Redesigning a minibinder against an Actinomycetes HIT protein

The target was a histidine triad (HIT) protein from Actinomycetes.

Target sequence: MHHHEPADYHCPFCHLTPDREPDVVYRDERVFALICPQWWPRNAGHLLIVPLAHHENLYDLPTADGHAVFDATRTLARAMRTAYDCAGVSTRQHNEPAGDQHVWHFHQHLFPRYPGDDLYATPPQPDRLPADRRHAYAERLRAALTA

Starting binder sequence: VKELERELARVQAENQVTRDKIDAVIDQVMEAHKRGGPKAIEEKKRLYAEAVRLEAIPFAQIDIIKALRKQIAELRAA

Computed backbone of the complex, before any changes:
């Protein structure tokens, strides 16, 4: 049993309209990406890369959606390096409660990285990054994607 | 070129210092969050606002860093 989604689960990604979301910076036929509202203190403006189709985890993800996520990750990582002038990027993907999954729709994090940022030992702070700050990051990424 | 490279290094070091300050303020937000109660909620609000103010500084420094890199590249090409 690899499913933990409750029967009455209201999926936050399935109830987004990506074309109408100011935080969304990328969309193709299979995936979209948005500025994550959660704030890791030194890594503001990180992305979530999300398949449009609802699949709970990595094990259930169809190959075509996995390829689309990876392709988008490559494109967005290059844009992020330019847009944020970060020193590197890291990806994280979580499966099941023991793997730190809390939203039951597959998604990949893409973090801007800076020397000494201690990402893996630092929890997100309890309040969200404000919308105007997220929109500023989104605008930089959109500019880098169209350059 | 050496002067611009020193300035670039200085701005990059300031960027890192500010990012460290943000992390320290967020640690205090987390501590206030855990305590709870009316005084801790007010402290958390103040610290959160400070973290948001500080976060904007490294974001603005991106433009400074890019401009310095462009100037250095132009001088090396000349």

Every structure and every effect on binding described here was computed, and none was measured.

Swapping in Ala51→Leu was predicted to make the binder stronger. In the binder's second helix, alanine had rested against the target's Trp39, whereas leucine packed on the target's Arg133. The longer side chain plausibly suited the hydrocarbon stem of that arginine. Nearby, the binder's Tyr48 traded its packing on target Trp39 and Asp127 for Leu129. This became the working design.

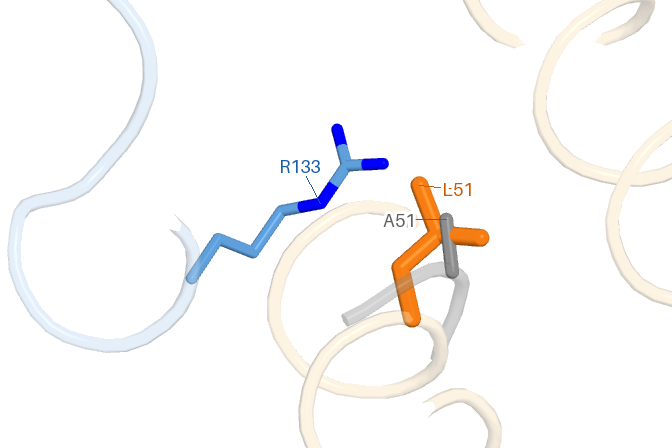
Ala51→Leu beside target Arg133, with the old binder laid onto the new pose, the old side chain in gray, the new one in orange and the target in blue. These views use one predicted model apiece and draw its polar contacts as dashes; the discussion ignores those that don't recur across predictions.

Carrying Asp23→Asn/Ile26→Glu/Glu55→Asp, the binder was predicted to bind more tightly than the working design. On the first helix, Ile26 had only packed on the target's Pro41. Glutamate kept that contact and added a hydrogen bond to Gln125 and a salt bridge to Arg133. Asn23 gave up a salt bridge with target Arg42 but kept its packing and backbone hydrogen bond there, while Asp55 preserved the links to target Arg133 and Tyr137. Offering Arg133 an acid from each helix may explain the gain, though no substitution was tested alone. All three were carried forward.

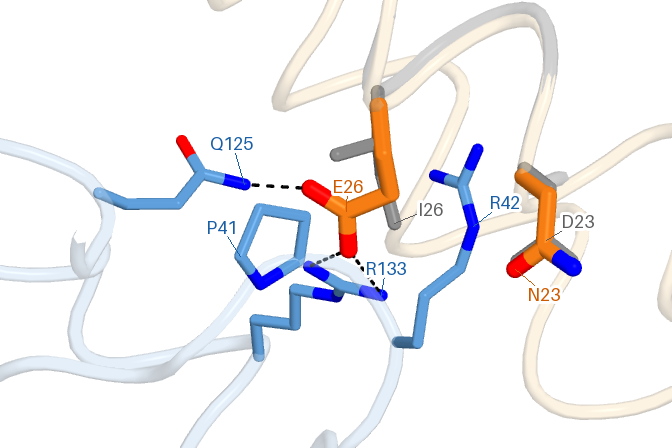
Ile26→Glu and Asp23→Asn with target Pro41, Arg42, Gln125 and Arg133.

Next came Ala32→Val, and predicted binding held steady. Neither residue made a lasting contact with the target from this spot on the first helix, so the extra bulk apparently had nothing to act on. The working design kept alanine.

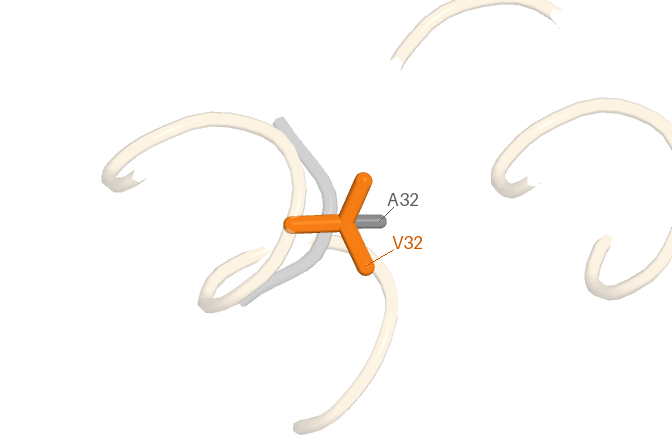
Ala32→Val, with no target residue close enough to be drawn.

Against the working design, Asp27→Asn/Val29→Gln/Ile62→Phe was predicted to leave a far poorer binder, with no reliable placement on the target. Asp27 had formed a salt bridge with target Arg42, Val29 had grazed Gln125 and Asp127, and Ile62 had packed on Tyr84 and Asp85. Losing the charge at 27 or crowding a ring into position 62 could each have hurt, but without a trustworthy pose the cause stayed open. The set was dropped.

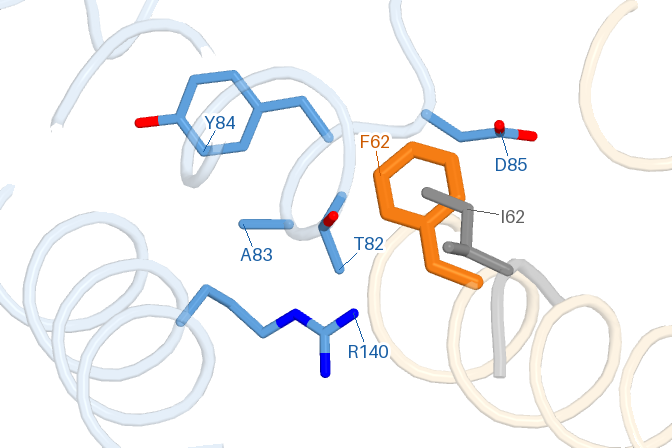
Ile62→Phe with target Thr82, Ala83, Tyr84, Asp85 and Arg140.

Introducing Glu26→Asp/Val29→Pro left an about equally good binder in the prediction. The shorter acid still reached the target's Pro41, Gln125 and Arg133. Proline, usually awkward inside a helix, packed on Gln125 where valine had only brushed it, while the binder's Met30 lost its packing on Pro41 and Gln125. These small exchanges may have cancelled out, and the working design stayed as it was.

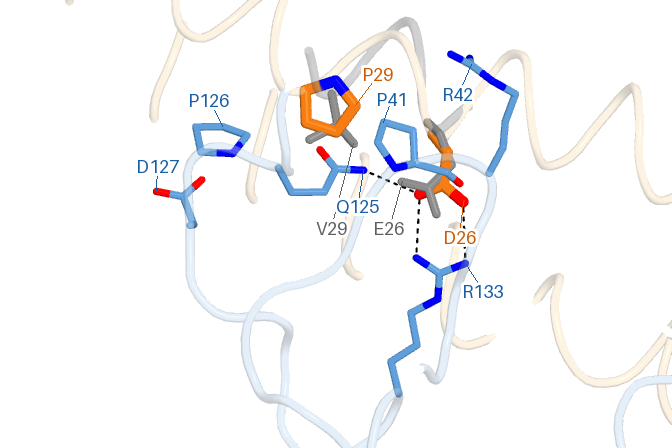
Glu26→Asp and Val29→Pro with target residues including Pro41, Gln125 and Arg133.

With Arg19→Gln/Ile22→Val, the binder was expected to be weaker than the working design. Arg19, on the first helix, had hydrogen bonded to the backbone of target Tyr84 and to Tyr114, and had also packed on Tyr114. The shorter, neutral glutamine held no steady contact. Position 22 only skimmed target Arg133 with either side chain, which made the missing arginine the likelier cause. Neither substitution was kept.

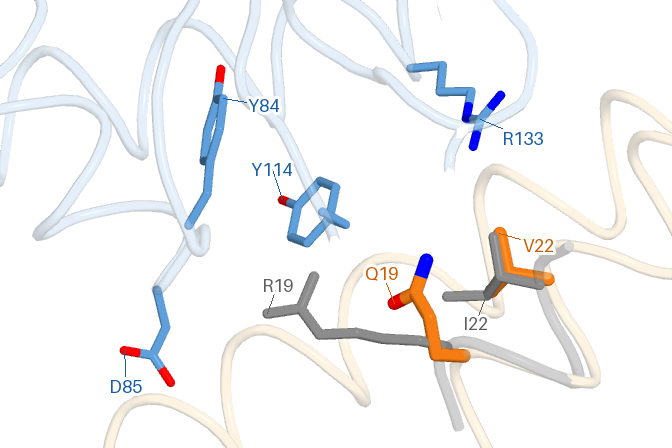
Arg19→Gln and Ile22→Val with target Tyr84, Asp85, Tyr114 and Arg133.

For His33→Tyr/Pro58→Met, the computed consequence was improved binding. Tyrosine packed on the target's Pro126, as histidine had, and Met58 lightly touched Tyr137, where proline had made no steady contact. Some contacts elsewhere disappeared, including the hydrogen bond from binder Tyr48 to target Asp127, so the contacts did not readily explain the gain. Removing a proline may have steadied the second helix, or the larger ring may have covered Pro126 better. Both substitutions joined the working design.

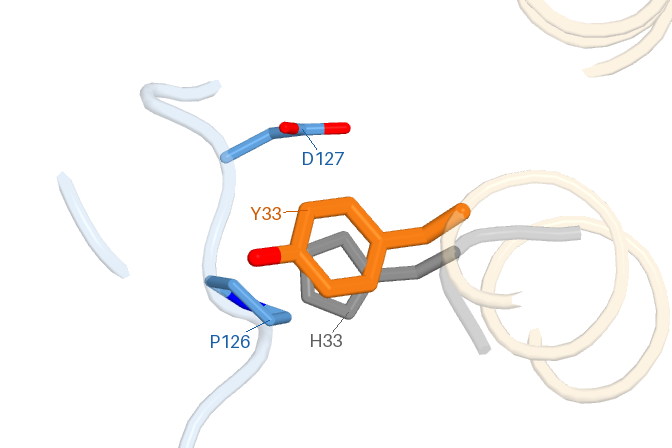
His33→Tyr with target Pro126 and Asp127.

Compared with that working design, Asp27→Trp/Phe59→Arg was predicted to bind far more poorly, and no dependable pose emerged. Tryptophan removed the acid that had paired with target Arg42. Phe59 had packed on target Tyr137 and Arg140, and an arginine there would bring positive charge toward a residue that already carried it. Either could have been damaging, and both were discarded.

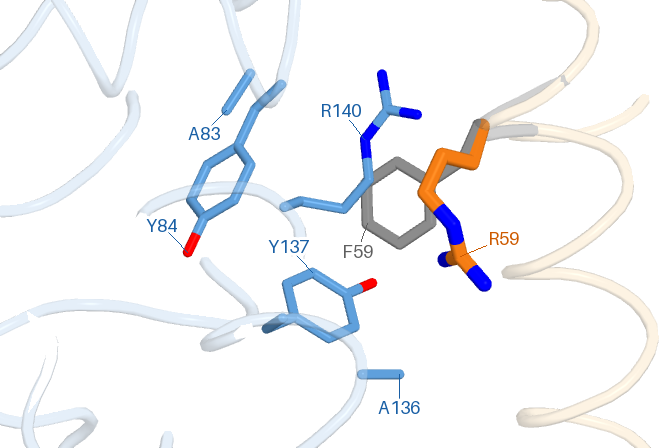
Phe59→Arg, laid onto the earlier design's pose, with target residues including Tyr84, Tyr137 and Arg140.

Swapping in Leu51→Lys/Ile62→Ala/Lys66→Glu left a much weaker binder by prediction. Lys51 still packed on target Arg133 but set like charges side by side. Ala62 only grazed the patch around target Tyr84 and Asp85 on which isoleucine had packed. Glu66 removed the binder's own like charge near target Arg140, yet it rested on Thr82 and formed no salt bridge. Any relief there was presumably outweighed by new repulsion and thinner packing. The working design was unchanged.

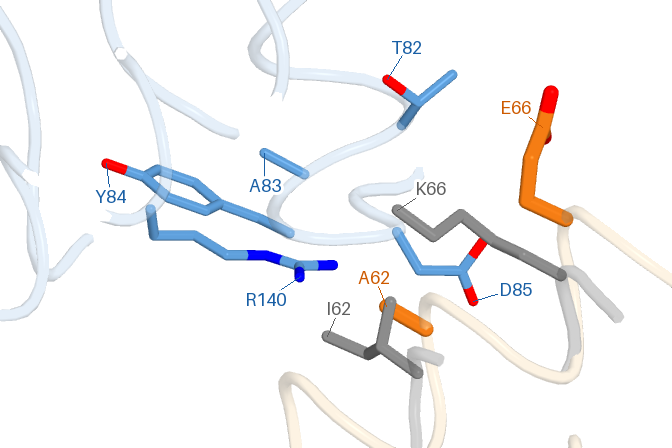
Ile62→Ala and Lys66→Glu with target Thr82, Ala83, Tyr84, Asp85 and Arg140.

Carrying Leu51→Tyr/Arg69→Lys, the binder fell below the working design in predicted affinity. Arg69, far along the second helix, had made a salt bridge with target Asp85, which lysine hardly reached despite having the same charge. Tyr51 still packed on target Arg133, but the binder's Val52 lost that residue and Tyr48 lost Leu129. The broken salt bridge and a bulky ring unsettling its neighbours were both plausible causes. The pair was set aside.

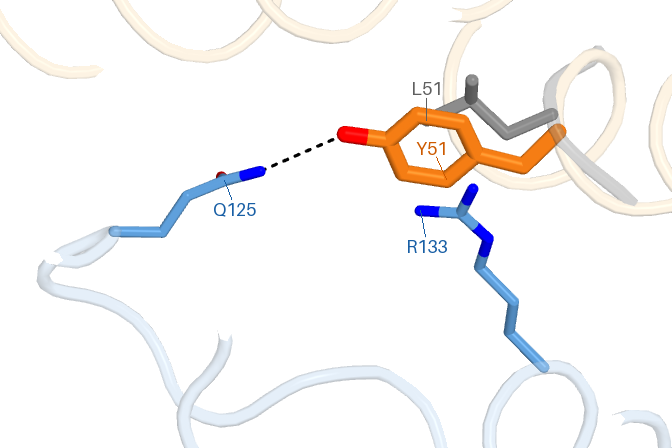
Leu51→Tyr with target Gln125 and Arg133.

The next design combined Glu26→Asp/Val52→Arg/Ile65→Leu, and modelled binding stayed about level. Asp26 again preserved the salt bridge with target Arg133. Arg52 exchanged valine's packing on Arg133 for packing and a salt bridge with Asp132, while position 65 stayed at the fringe of target Asp85. The new charge pair brought no net benefit, perhaps because it came with lost packing, including that of binder Tyr48 on target Leu129. None of the three was adopted.

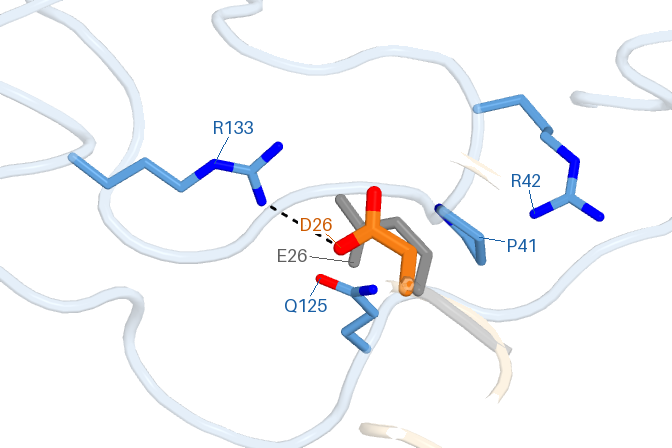
Glu26→Asp with target Pro41, Arg42, Gln125 and Arg133.

Against the working design, Ile65→Leu alone was predicted to leave binding essentially unchanged. Both side chains made only glancing contact with target Asp85, so rearranging the branch of this peripheral residue seemed to matter little. Isoleucine stayed.

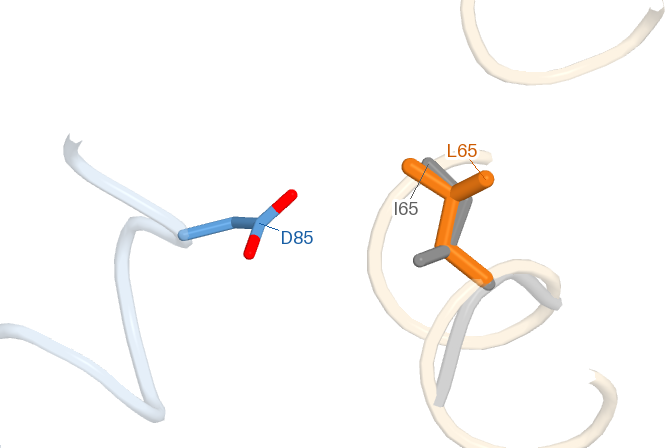
Ile65→Leu with target Asp85.

Putting in Glu26→Trp/Tyr48→Val/Phe59→Ala gave a far weaker predicted binder, and its pose shifted. Trp26 lost the salt bridge to target Arg133 and lay against Trp40, Pro41, Arg42, Thr122 and Gln125. Val48 no longer packed on target Leu129 and Pro130, and Ala59 lost the ring's packing on Tyr137 and Arg140. The binder's Arg19 also lost its hydrogen bonds. The tryptophan's new contacts apparently could not make up for a missing acid and two missing aromatic rings, and the set was dropped.

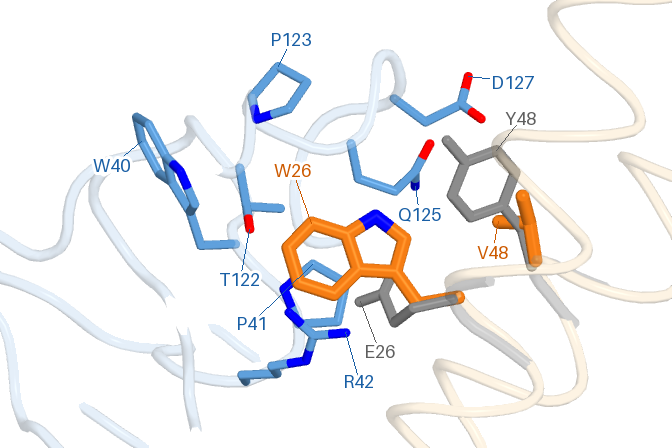
Glu26→Trp and Tyr48→Val, with the old binder laid onto the new pose, among target residues including Trp40, Pro41, Gln125 and Asp127.

With Tyr33→Met/Leu51→Met/Val52→Ile, the binder was modelled as weaker than the working design. All three positions kept their target partners, Pro126 for 33 and Arg133 for 51 and 52, while Met33 added Asp127 and Ile52 added Asp132. Binder Tyr48 lost target Leu129, but that had also happened without a net penalty in the design containing Arg52. The contacts therefore offered no clear explanation, although flexible methionines may have fitted less snugly. The substitutions were not kept.

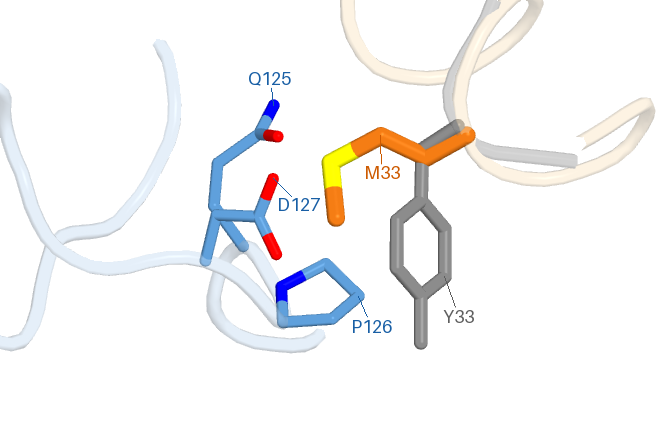
Tyr33→Met with target Gln125, Pro126 and Asp127.

In the case of Asn23→Gln/Tyr33→Ile, predicted binding held. Gln23 still packed on target Arg42 but lost the backbone hydrogen bond. Ile33 spread across target Gln125, Pro126 and Asp127, suggesting that an aromatic ring was not essential there. The binder also lost Asp27's salt bridge to target Arg42 and Arg19's hydrogen bond to Tyr114, so neither link appeared indispensable. The working design remained in place.

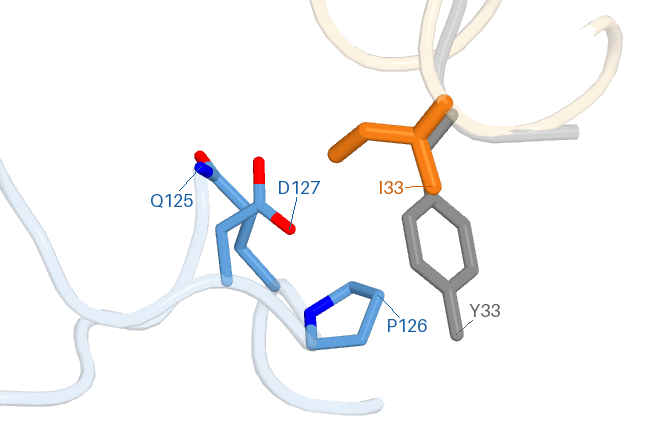
Tyr33→Ile with target Gln125, Pro126 and Asp127.

Relative to the working design, Met30→Phe/Leu75→Ala was predicted to give much the same binder. Phenylalanine packed on target Gln125 and Pro126 just as methionine had, so this loop seemed to accept either large nonpolar side chain. Position 75, near the binder's end, had no steady target contact before or after. The pair was not carried forward.

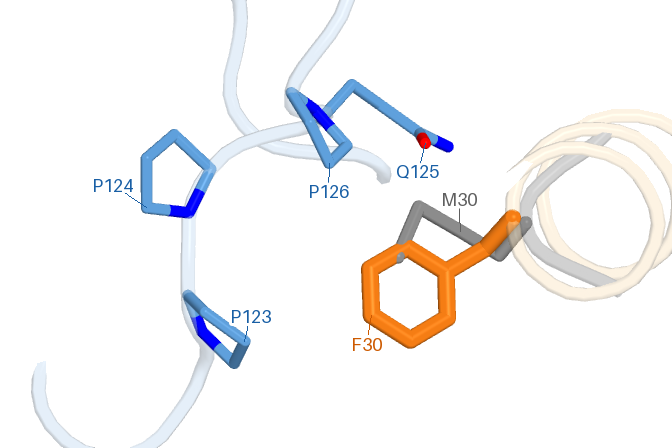
Met30→Phe with target Pro123, Pro124, Gln125 and Pro126.

The best design overall carried Asp23→Asn/Ile26→Glu/His33→Tyr/Ala51→Leu/Glu55→Asp/Pro58→Met. It was predicted to bind far better than the starting binder, with a confidently modelled interface.

Final binder sequence: VKELERELARVQAENQVTRDKINAVEDQVMEAYKRGGPKAIEEKKRLYAELVRLDAIMFAQIDIIKALRKQIAELRAA

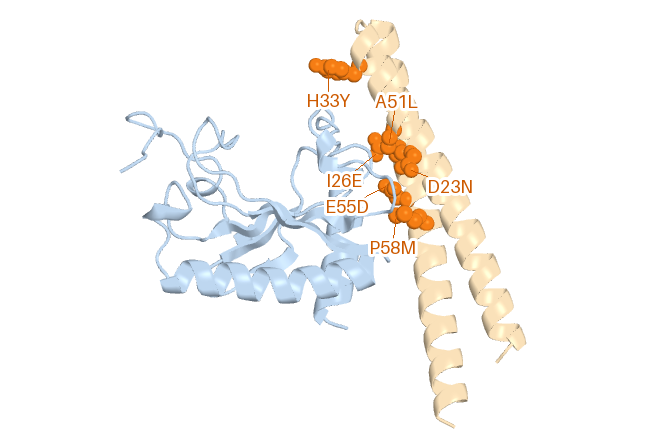
The final complex, with the target in pale blue, the binder in pale orange and the side chains that differ from the start as orange spheres.

The predictions favored a binder that surrounded the target's Arg133 with acids and nonpolar packing: glutamate or aspartate at binder position 26, Asp55, which also hydrogen bonded to target Tyr137, and Leu51 beside Val52. Leu51 was the only gain traced to a single substitution. Large nonpolar or aromatic side chains suited the surrounding surface, with binder positions 30 and 33 on target Pro126, Tyr48 on Leu129 and Pro130, Phe59 on Tyr137 and Arg140, and Ile62 on Tyr84 and Asp85.

Around that packing, the favored design kept Arg19 reaching target Tyr84 and Tyr114, Asn23 and Asp27 at Arg42, Lys44 at Asp127, Asp63 at Arg140 and Arg69 at Asp85, although positions 44 and 63 were never varied. The predictions argued against positive charge at binder positions 51 and 59, small side chains at 48, 59 and 62, a large ring at 26 or 62, and replacing Arg19, Asp27 or Arg69. Each of those warnings came from substitutions made in combination, so they apply most firmly to the sets tested. The substitutions at the outlying positions 32, 65 and 75 made little predicted difference.